The target is a bacterial RelE/ParE family toxin from a type II toxin-antitoxin system: MTAKPYRIEWRPMAREDLRAILRYIGKDNPAGAKSFGKELREKTKTLARHPELGRHGRPGLPEWLRELIVHPNYIVFYRVLAQARTVEILRVKHAAQKTP

The starting binder is a nanobody (VHH) of 125 residues: QVQLVETGGGLVQPGGSLRLSCTASGFTISKNSMNWVRQAPGKGLEWLSGIINFLDLIYYADSVKGRFTISRDNAKNTLYLQMNSLQPDDTAVYFCAKHDYEYRGGRLVYLGVIWGQGTQVTVSS

Here is the predicted structure of the unmutated complex.
């Protein structure tokens, strides 16, 4: 028996996050923006069948908040609405990287 | 010295309201993830509400959603919890907490927590 996949729903802030990232990358690297967009969609689509893939349970954060690394230095924050069978994408954030 | 001080607790009748304050010293509230947590007699900790600064998100536990409102006044370096429609089940010691998170090397790293000493809220007729 194949479990029904979860619906992926993007919250307004997450849609704005993605839009801003794609504009930023696309200014000087249109191909890189297209590649990033494709990789992001593929990674978040995985959540439809594997909604509990991302880590959760961090101190001081709600138990329902999950994080998934979708690209080097980019993290998707989401939650799983089990009763509605929906994965809700909350934010897409660039994680600043320090070099030695 | 980093310190959190809660005030505003007390005795209130069912259906009443209270506003808790948490004043910070030694750090800036607006730059940190902040939470309200309570502990009812004989119970574990219940995470009620928080501001997750690195996500620009506010959350509430289902038990208080619609009745409690978290806010802050950055000029006073103070976190608030407005509590309306209080019921006896809301009786507890209420704490504020500061949780440090930092992005490092593409990951979210947890650096620690500071707790206040708590303020008692008692809801009784």
């Amino acid at each position: 028996m194949t479990a029904k996949p979860y619906r992926i729903e993007w919250r307004p802030m997450a849609r704005e996050d993605l839009r801003a990232i794609l504009r930023y990358i696309g200014k000087d690297n249109p191909a890189g923006a297209k590649s990033f967009g494709k990789e992001l969609r593929e990674k978040t689509k995985t959540l439809a069948r594997h909604p509990e893939l991302g880590r959760h349970g961090r101190p001081g954060l709600p138990e329902w908040l999950r994080e998934l690394i979708v690209h080097p230095n980019y993290i998707v924050f989401y939650r799983v609405l089990a009763q509605a069978r929906t994965v809700e994408i909350l934010r897409v954030k660039h994680a600043a990287q320090k070099t030695p | 010295q980093v310190q959190l001080v809660e005030t505003g607790g007390g005795l209130v009748q069912p259906g009443g309201s209270l506003r808790l304050s948490c004043t910070a010293s030694g750090f800036t509230i607006s730059k940190n993830s902040m939470n309200w947590v309570r502990q009812a007699p004989g119970k574990g900790l219940e995470w009620l509400s928080g501001i997750i600064n690195f996500l620009d998100l506010i959350y509430y536990a289902d038990s208080v959603k619609g009745r409690f409102t978290i806010s802050r006044d950055n000029a006073k370096n103070t976190l608030y919890l407005q509590m309306n429609s209080l019921q006896p089940d809301d009786t507890a010691v209420y704490f504020c907490a500061k949780h440090d998170y930092e992005y490092r090397g593409g990951r979210l790293v947890y650096l620690g927590v500071i707790w206040g000493q708590g303020t008692q809220v008692t809801v009784s007729s």

The site combines a toxin loop running from R58 to L65 with a neighboring strand surface that includes I75, F77 and R91. In the starting model, the nanobody's CDR2 sets I52, F54 and L55 against a hydrophobic patch formed by toxin L61, P62, L65 and F77. CDR3 lies along toxin R58 to L61 and reaches across to I75 and A95, while nanobody N35 and W47 meet toxin G60.

Numbering is sequential along each chain and follows no antibody scheme. All structures and binding effects here are computed predictions, with no experimental measurements behind them. Each trial makes one swap in the best nanobody so far, called the baseline, and is compared with it.

## Trial 1: D56F

D56F, in CDR2, is predicted to diminish binding and is not kept. The aspartate rests against toxin M13, which might seem a good partner for phenylalanine, but the variant cannot be placed reliably. The ring may be too bulky here, or the negative charge may be useful near toxin R91.

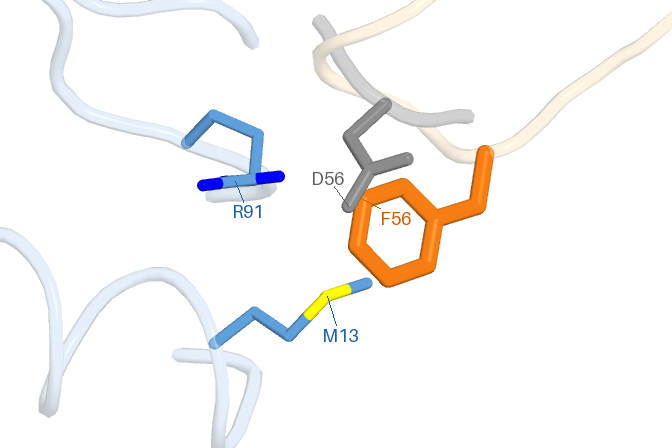
The D56F swap beside toxin M13 and R91, with the old side chain in gray, the new one in orange and toxin residues in blue. Throughout, dashed lines are the polar contacts of just the one model drawn; the description keeps to bonds found in a majority of the models.

## Trial 2: F54E

With F54E in CDR2, predicted affinity decreases. The original ring lies against toxin L61 and F77, whereas the glutamate variant has no dependable modelled position. A likely cost is putting a charge, which prefers water, on a hydrophobic patch. F54 stays.

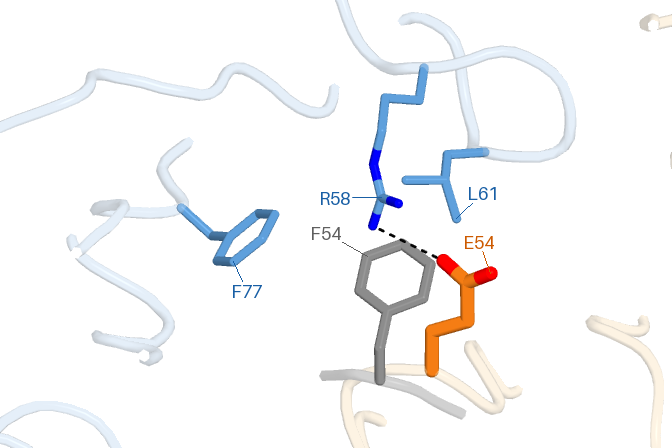
F54E shown with toxin R58, L61 and F77.

## Trial 3: R107F

The CDR3 swap R107F ranks worse than the baseline. The arginine only grazes toxin I69, I75 and A95. Those nonpolar neighbors could in principle suit a phenylalanine, but the variant's geometry is uncertain, and the contacts do not explain the drop.

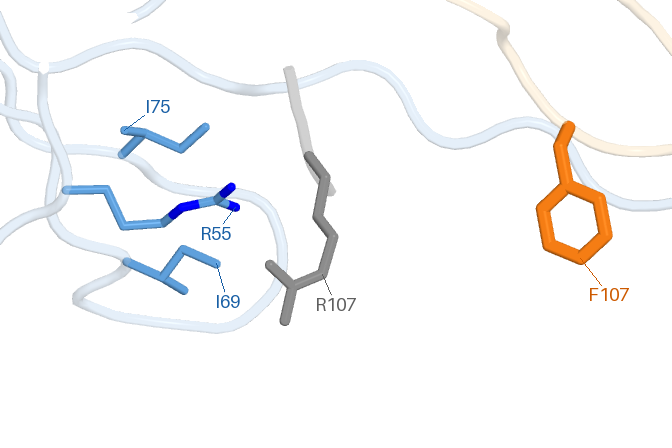
R107F overlaid on the earlier design's pose, with toxin R55, I69 and I75.

## Trial 4: L57R

L57R is predicted to destabilize the complex, so the leucine is retained. This CDR2 residue makes only glancing contact with toxin L90, and where the arginine would settle is unclear. Adding a positive charge in the vicinity of toxin R11 and R91 is one possible penalty.

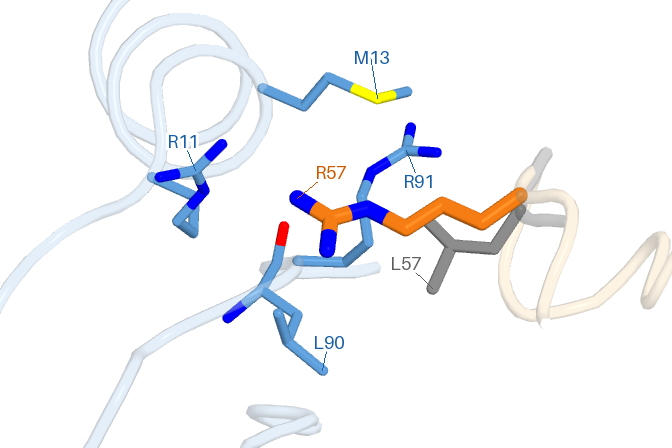
L57R superimposed on the earlier design's pose, with toxin R11, M13, L90 and R91.

## Trial 5: Y101Q

Predicted affinity decreases with Y101Q in CDR3. The tyrosine nestles against toxin R58 and L61 and hydrogen bonds to the backbone of P59. Glutamine can also donate a hydrogen bond, but it is shorter and lacks the broad ring, so it probably cannot fill both roles. The model offers no trustworthy arrangement for it.

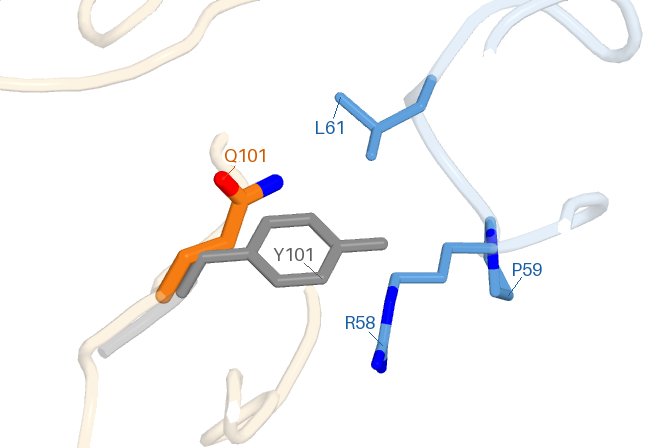
Y101Q next to toxin R58, P59 and L61.

## Trial 6: Y101S

Y101S also ranks worse, leaving the starting design as the baseline. Serine keeps a hydroxyl but holds it close to the nanobody's main chain, probably out of reach of toxin P59, and offers little surface to R58 and L61. That is an inference from the tyrosine's contacts, since the serine variant is not convincingly docked.

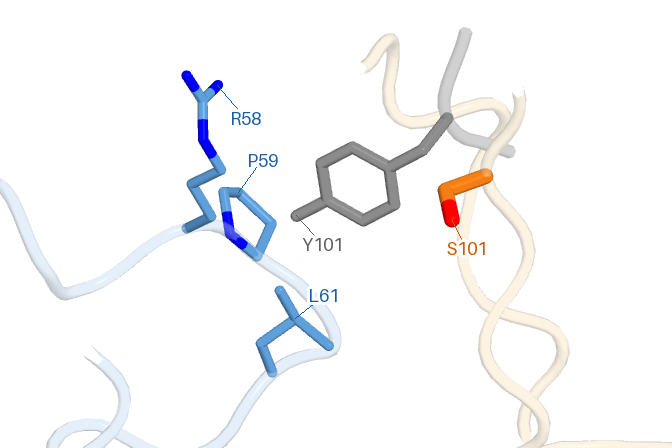
Y101S next to toxin R58, P59 and L61.

## Trial 7: R107Y

R107Y is predicted to diminish binding. Where the arginine brushes toxin I69, I75 and A95, the tyrosine makes firmer contact with I69, so a new contact alone does not ensure a better design. Both aromatic swaps here lose to arginine, which suggests that its charge or flexibility matters in a way the contacts do not show.

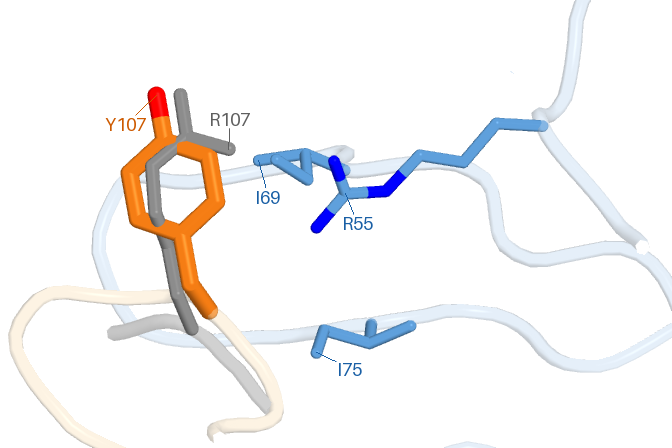
R107Y with toxin R55, I69 and I75.

## Trial 8: H99Y

The design carrying H99Y ranks worse and is set aside. H99, early in CDR3, sits against toxin G60. Because glycine has no side chain, this means a close approach to the loop's backbone, which may leave too little room for a larger ring. The variant's placement is too uncertain to confirm that.

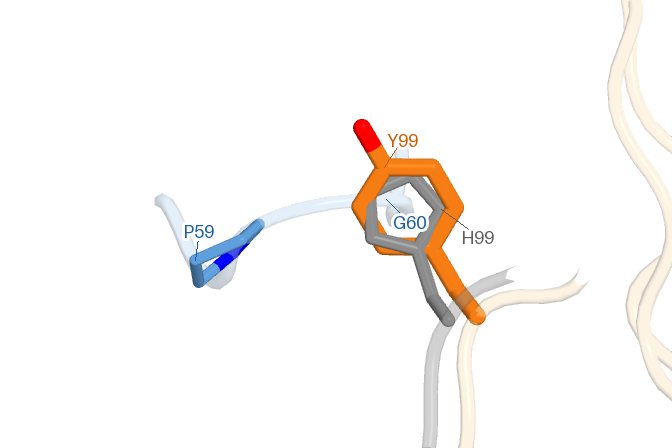
H99Y beside toxin P59 and G60.

## Trial 9: R104E

R104E, in CDR3, is predicted to boost binding and becomes the baseline. The arginine has no consistent contact with the toxin, and the glutamate only skims toxin A95.

The clearer changes lie elsewhere. Nanobody G106 gains a backbone-to-backbone hydrogen bond with toxin A95, and nanobody L55 now meets toxin K93, while nanobody D56 loses its contact with toxin M13. The benefit may therefore be indirect, arising from how the loops settle. No salt bridge to the new glutamate appears.

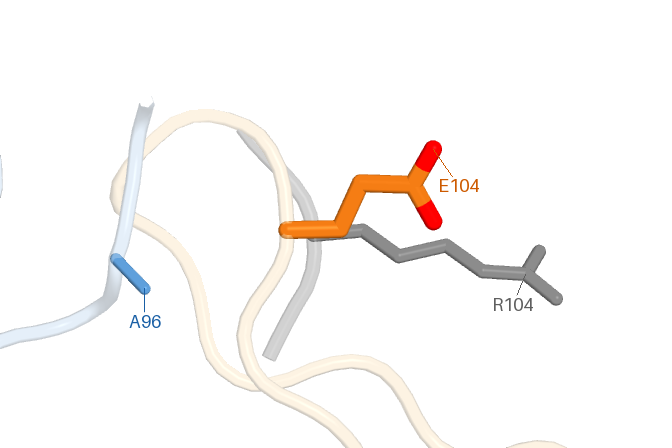
R104E shown with toxin A96.

## Trial 10: Y101F

On the new baseline, Y101F ranks far worse. Phenylalanine keeps the ring that lies against toxin R58 and L61 but lacks the hydroxyl that bonds to the P59 backbone, and no reliable binding mode emerges. Together with the glutamine and serine results, this suggests that the position needs both parts of tyrosine: a ring for packing and a hydroxyl held at its far end.

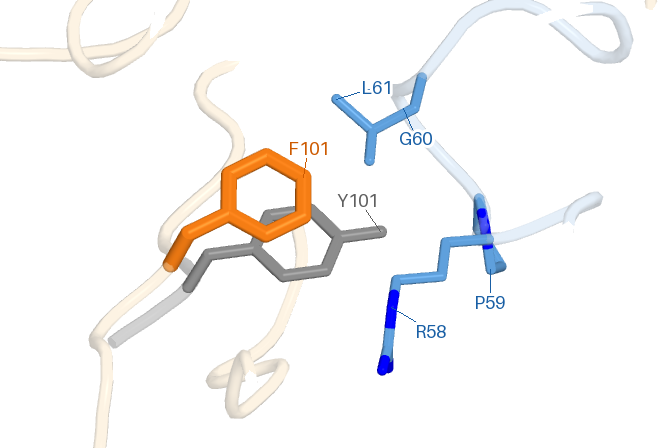
Y101F with toxin R58, P59, G60 and L61.

## Trial 11: Y59M

Predicted affinity decreases sharply with Y59M in CDR2. In the baseline, nanobody Y59 leans on toxin P62 and hydrogen bonds to the backbone of toxin G60. Aromatic rings pair well with proline, and flexible methionine supplies neither a flat face nor a hydroxyl. Either loss could contribute, as the variant's own contacts cannot be established.

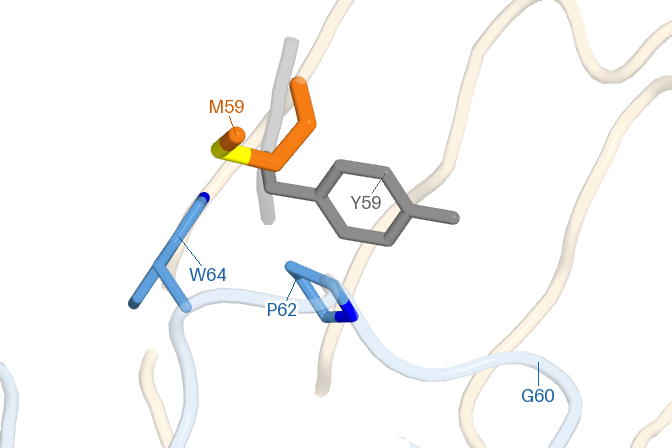
Y59M beside toxin G60, P62 and W64.

## Trial 12: Y103F

The CDR3 swap Y103F is predicted to stabilize the complex and is carried forward with R104E. Both rings contact toxin I75, F77, K93 and A95, and with phenylalanine in place, nanobody F54 gains a backbone hydrogen bond to toxin K93.

Unlike Y101, this tyrosine shows no hydrogen bond to the toxin. Removing an unpartnered hydroxyl from largely nonpolar surroundings plausibly lowers the cost of burying the ring, which would explain why the same chemical change has opposite effects at the two positions.

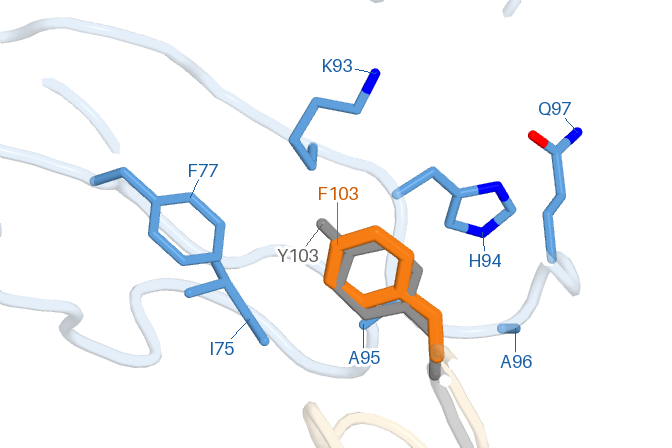
Y103F among toxin I75, F77, K93, H94, A95, A96 and Q97.

## Trial 13: S33T

With S33T in CDR1, predicted affinity increases, and the swap joins the baseline. Serine makes no lasting contact with the toxin, while threonine lightly touches toxin G60 and L61. Its extra methyl group may fill a small gap beside the loop. Nanobody Y59 loses its hydrogen bond to toxin G60 in this design, hinting that its ring is the more important part of that tyrosine.

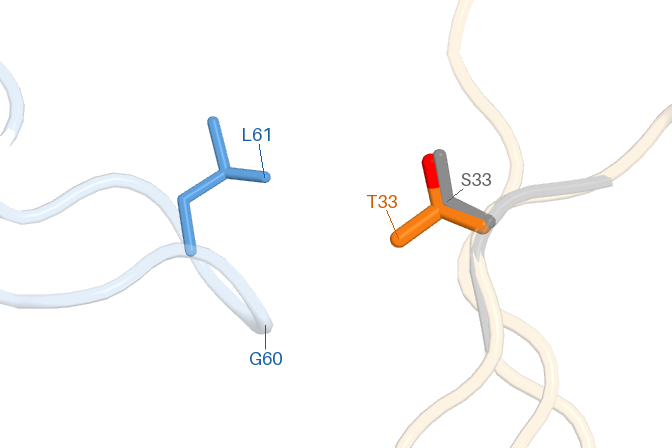
S33T next to toxin G60 and L61.

## Trial 14: E104R

E104R, which restores the original arginine, leaves predicted binding essentially unchanged, so the baseline keeps E104. The glutamate skims toxin A96, Q97 and K98, and the arginine skims toxin A95.

This qualifies trial 9. If negative charge here were a major source of attraction, reversing it should carry a cost. Perhaps Y103F and S33T now support the interface well enough that either residue will do, although the contacts do not settle the question.

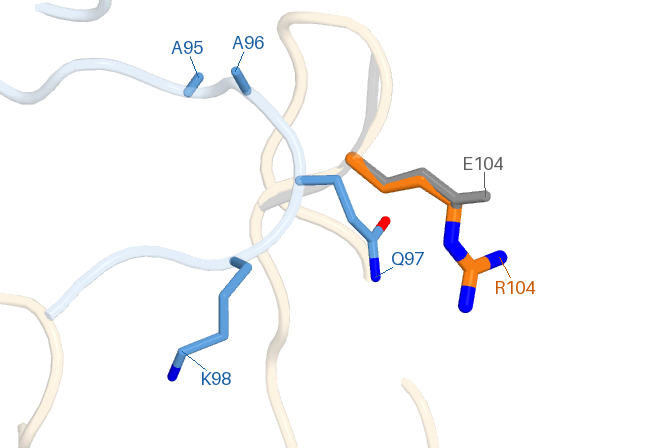
E104R with toxin A95, A96, Q97 and K98.

## Trial 15: G106F

G106F, in CDR3, is predicted to destabilize the complex severely and is dropped. The glycine's backbone hydrogen bonds to toxin N73 and to the backbone of toxin A95. Phenylalanine trades those bonds for packing against toxin I69, P72 and N73, and nanobody L55 and F103 both lose contact with toxin K93. Glycine probably permits a close approach or a backbone turn that a bulky residue cannot reproduce.

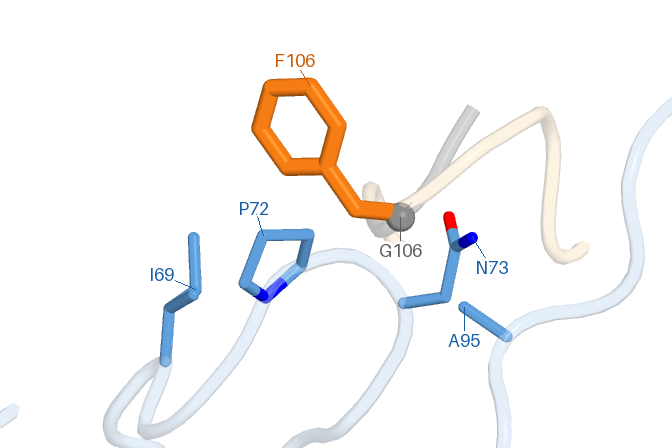
G106F among toxin I69, P72, N73 and A95.

## Trial 16: I52F

The CDR2 swap I52F ranks far worse, and isoleucine stays. Both side chains contact toxin L61 and P62, so the visible losses are among the neighbors. Nanobody F54 loses its backbone hydrogen bond to toxin K93, nanobody L55 parts from that same lysine, and nanobody L57 comes off toxin L90. The larger ring may wedge CDR2 away from the toxin's strand.

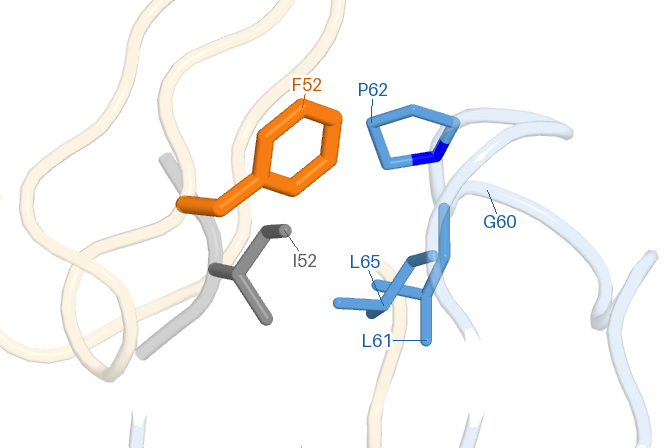
I52F with toxin G60, L61, P62 and L65.

## The resulting design

The best design overall is S33T+Y103F+R104E, which ranks far better than the start and has a confidently predicted interface.

Its sequence is: QVQLVETGGGLVQPGGSLRLSCTASGFTISKNTMNWVRQAPGKGLEWLSGIINFLDLIYYADSVKGRFTISRDNAKNTLYLQMNSLQPDDTAVYFCAKHDYEFEGGRLVYLGVIWGQGTQVTVSS

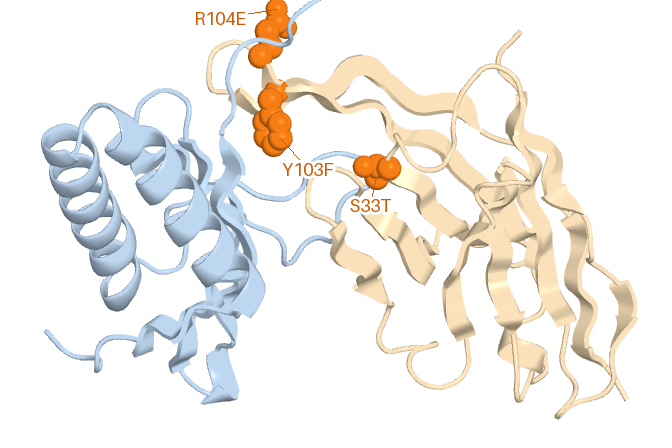
The whole final complex, with the toxin in pale blue, the nanobody in pale orange and the side chains of S33T+Y103F+R104E as orange spheres.

## What this target wants from a binder

Along the toxin's R58 to P62 loop, the predictions favor close packing combined with hydrogen bonds to the backbone. Nanobody position 101 prefers tyrosine over glutamine, serine and phenylalanine. Nanobody position 59 favors tyrosine over methionine against toxin P62, while the nanobody's H99 and T33 suit the space around toxin G60. Nanobody N35, W47, L108 and Y110 also hold this loop in the model, though no trial tests them.

On the hydrophobic surface around toxin L61, L65, I75 and F77, the predictions favor nonpolar side chains of a fitting size: isoleucine at nanobody position 52 and phenylalanine at 54 and 103, alongside the untested L55. Nearby, nanobody D56 forms a salt bridge with toxin R91 in the final model, and nanobody L57 rests on toxin L90. Glycine is favored at nanobody position 106, where the backbone bonds to toxin N73 and A95. Nanobody position 104 accepts glutamate or arginine once the other swaps are present.

The predictions argue against new aromatic bulk at nanobody positions 52, 56, 99, 106 and 107, and against glutamate at 54 or arginine at 57. They favor small adjustments that preserve the existing fit, keeping the hydroxyl at 101 that bonds to the toxin and omitting the one at 103 that has no partner there.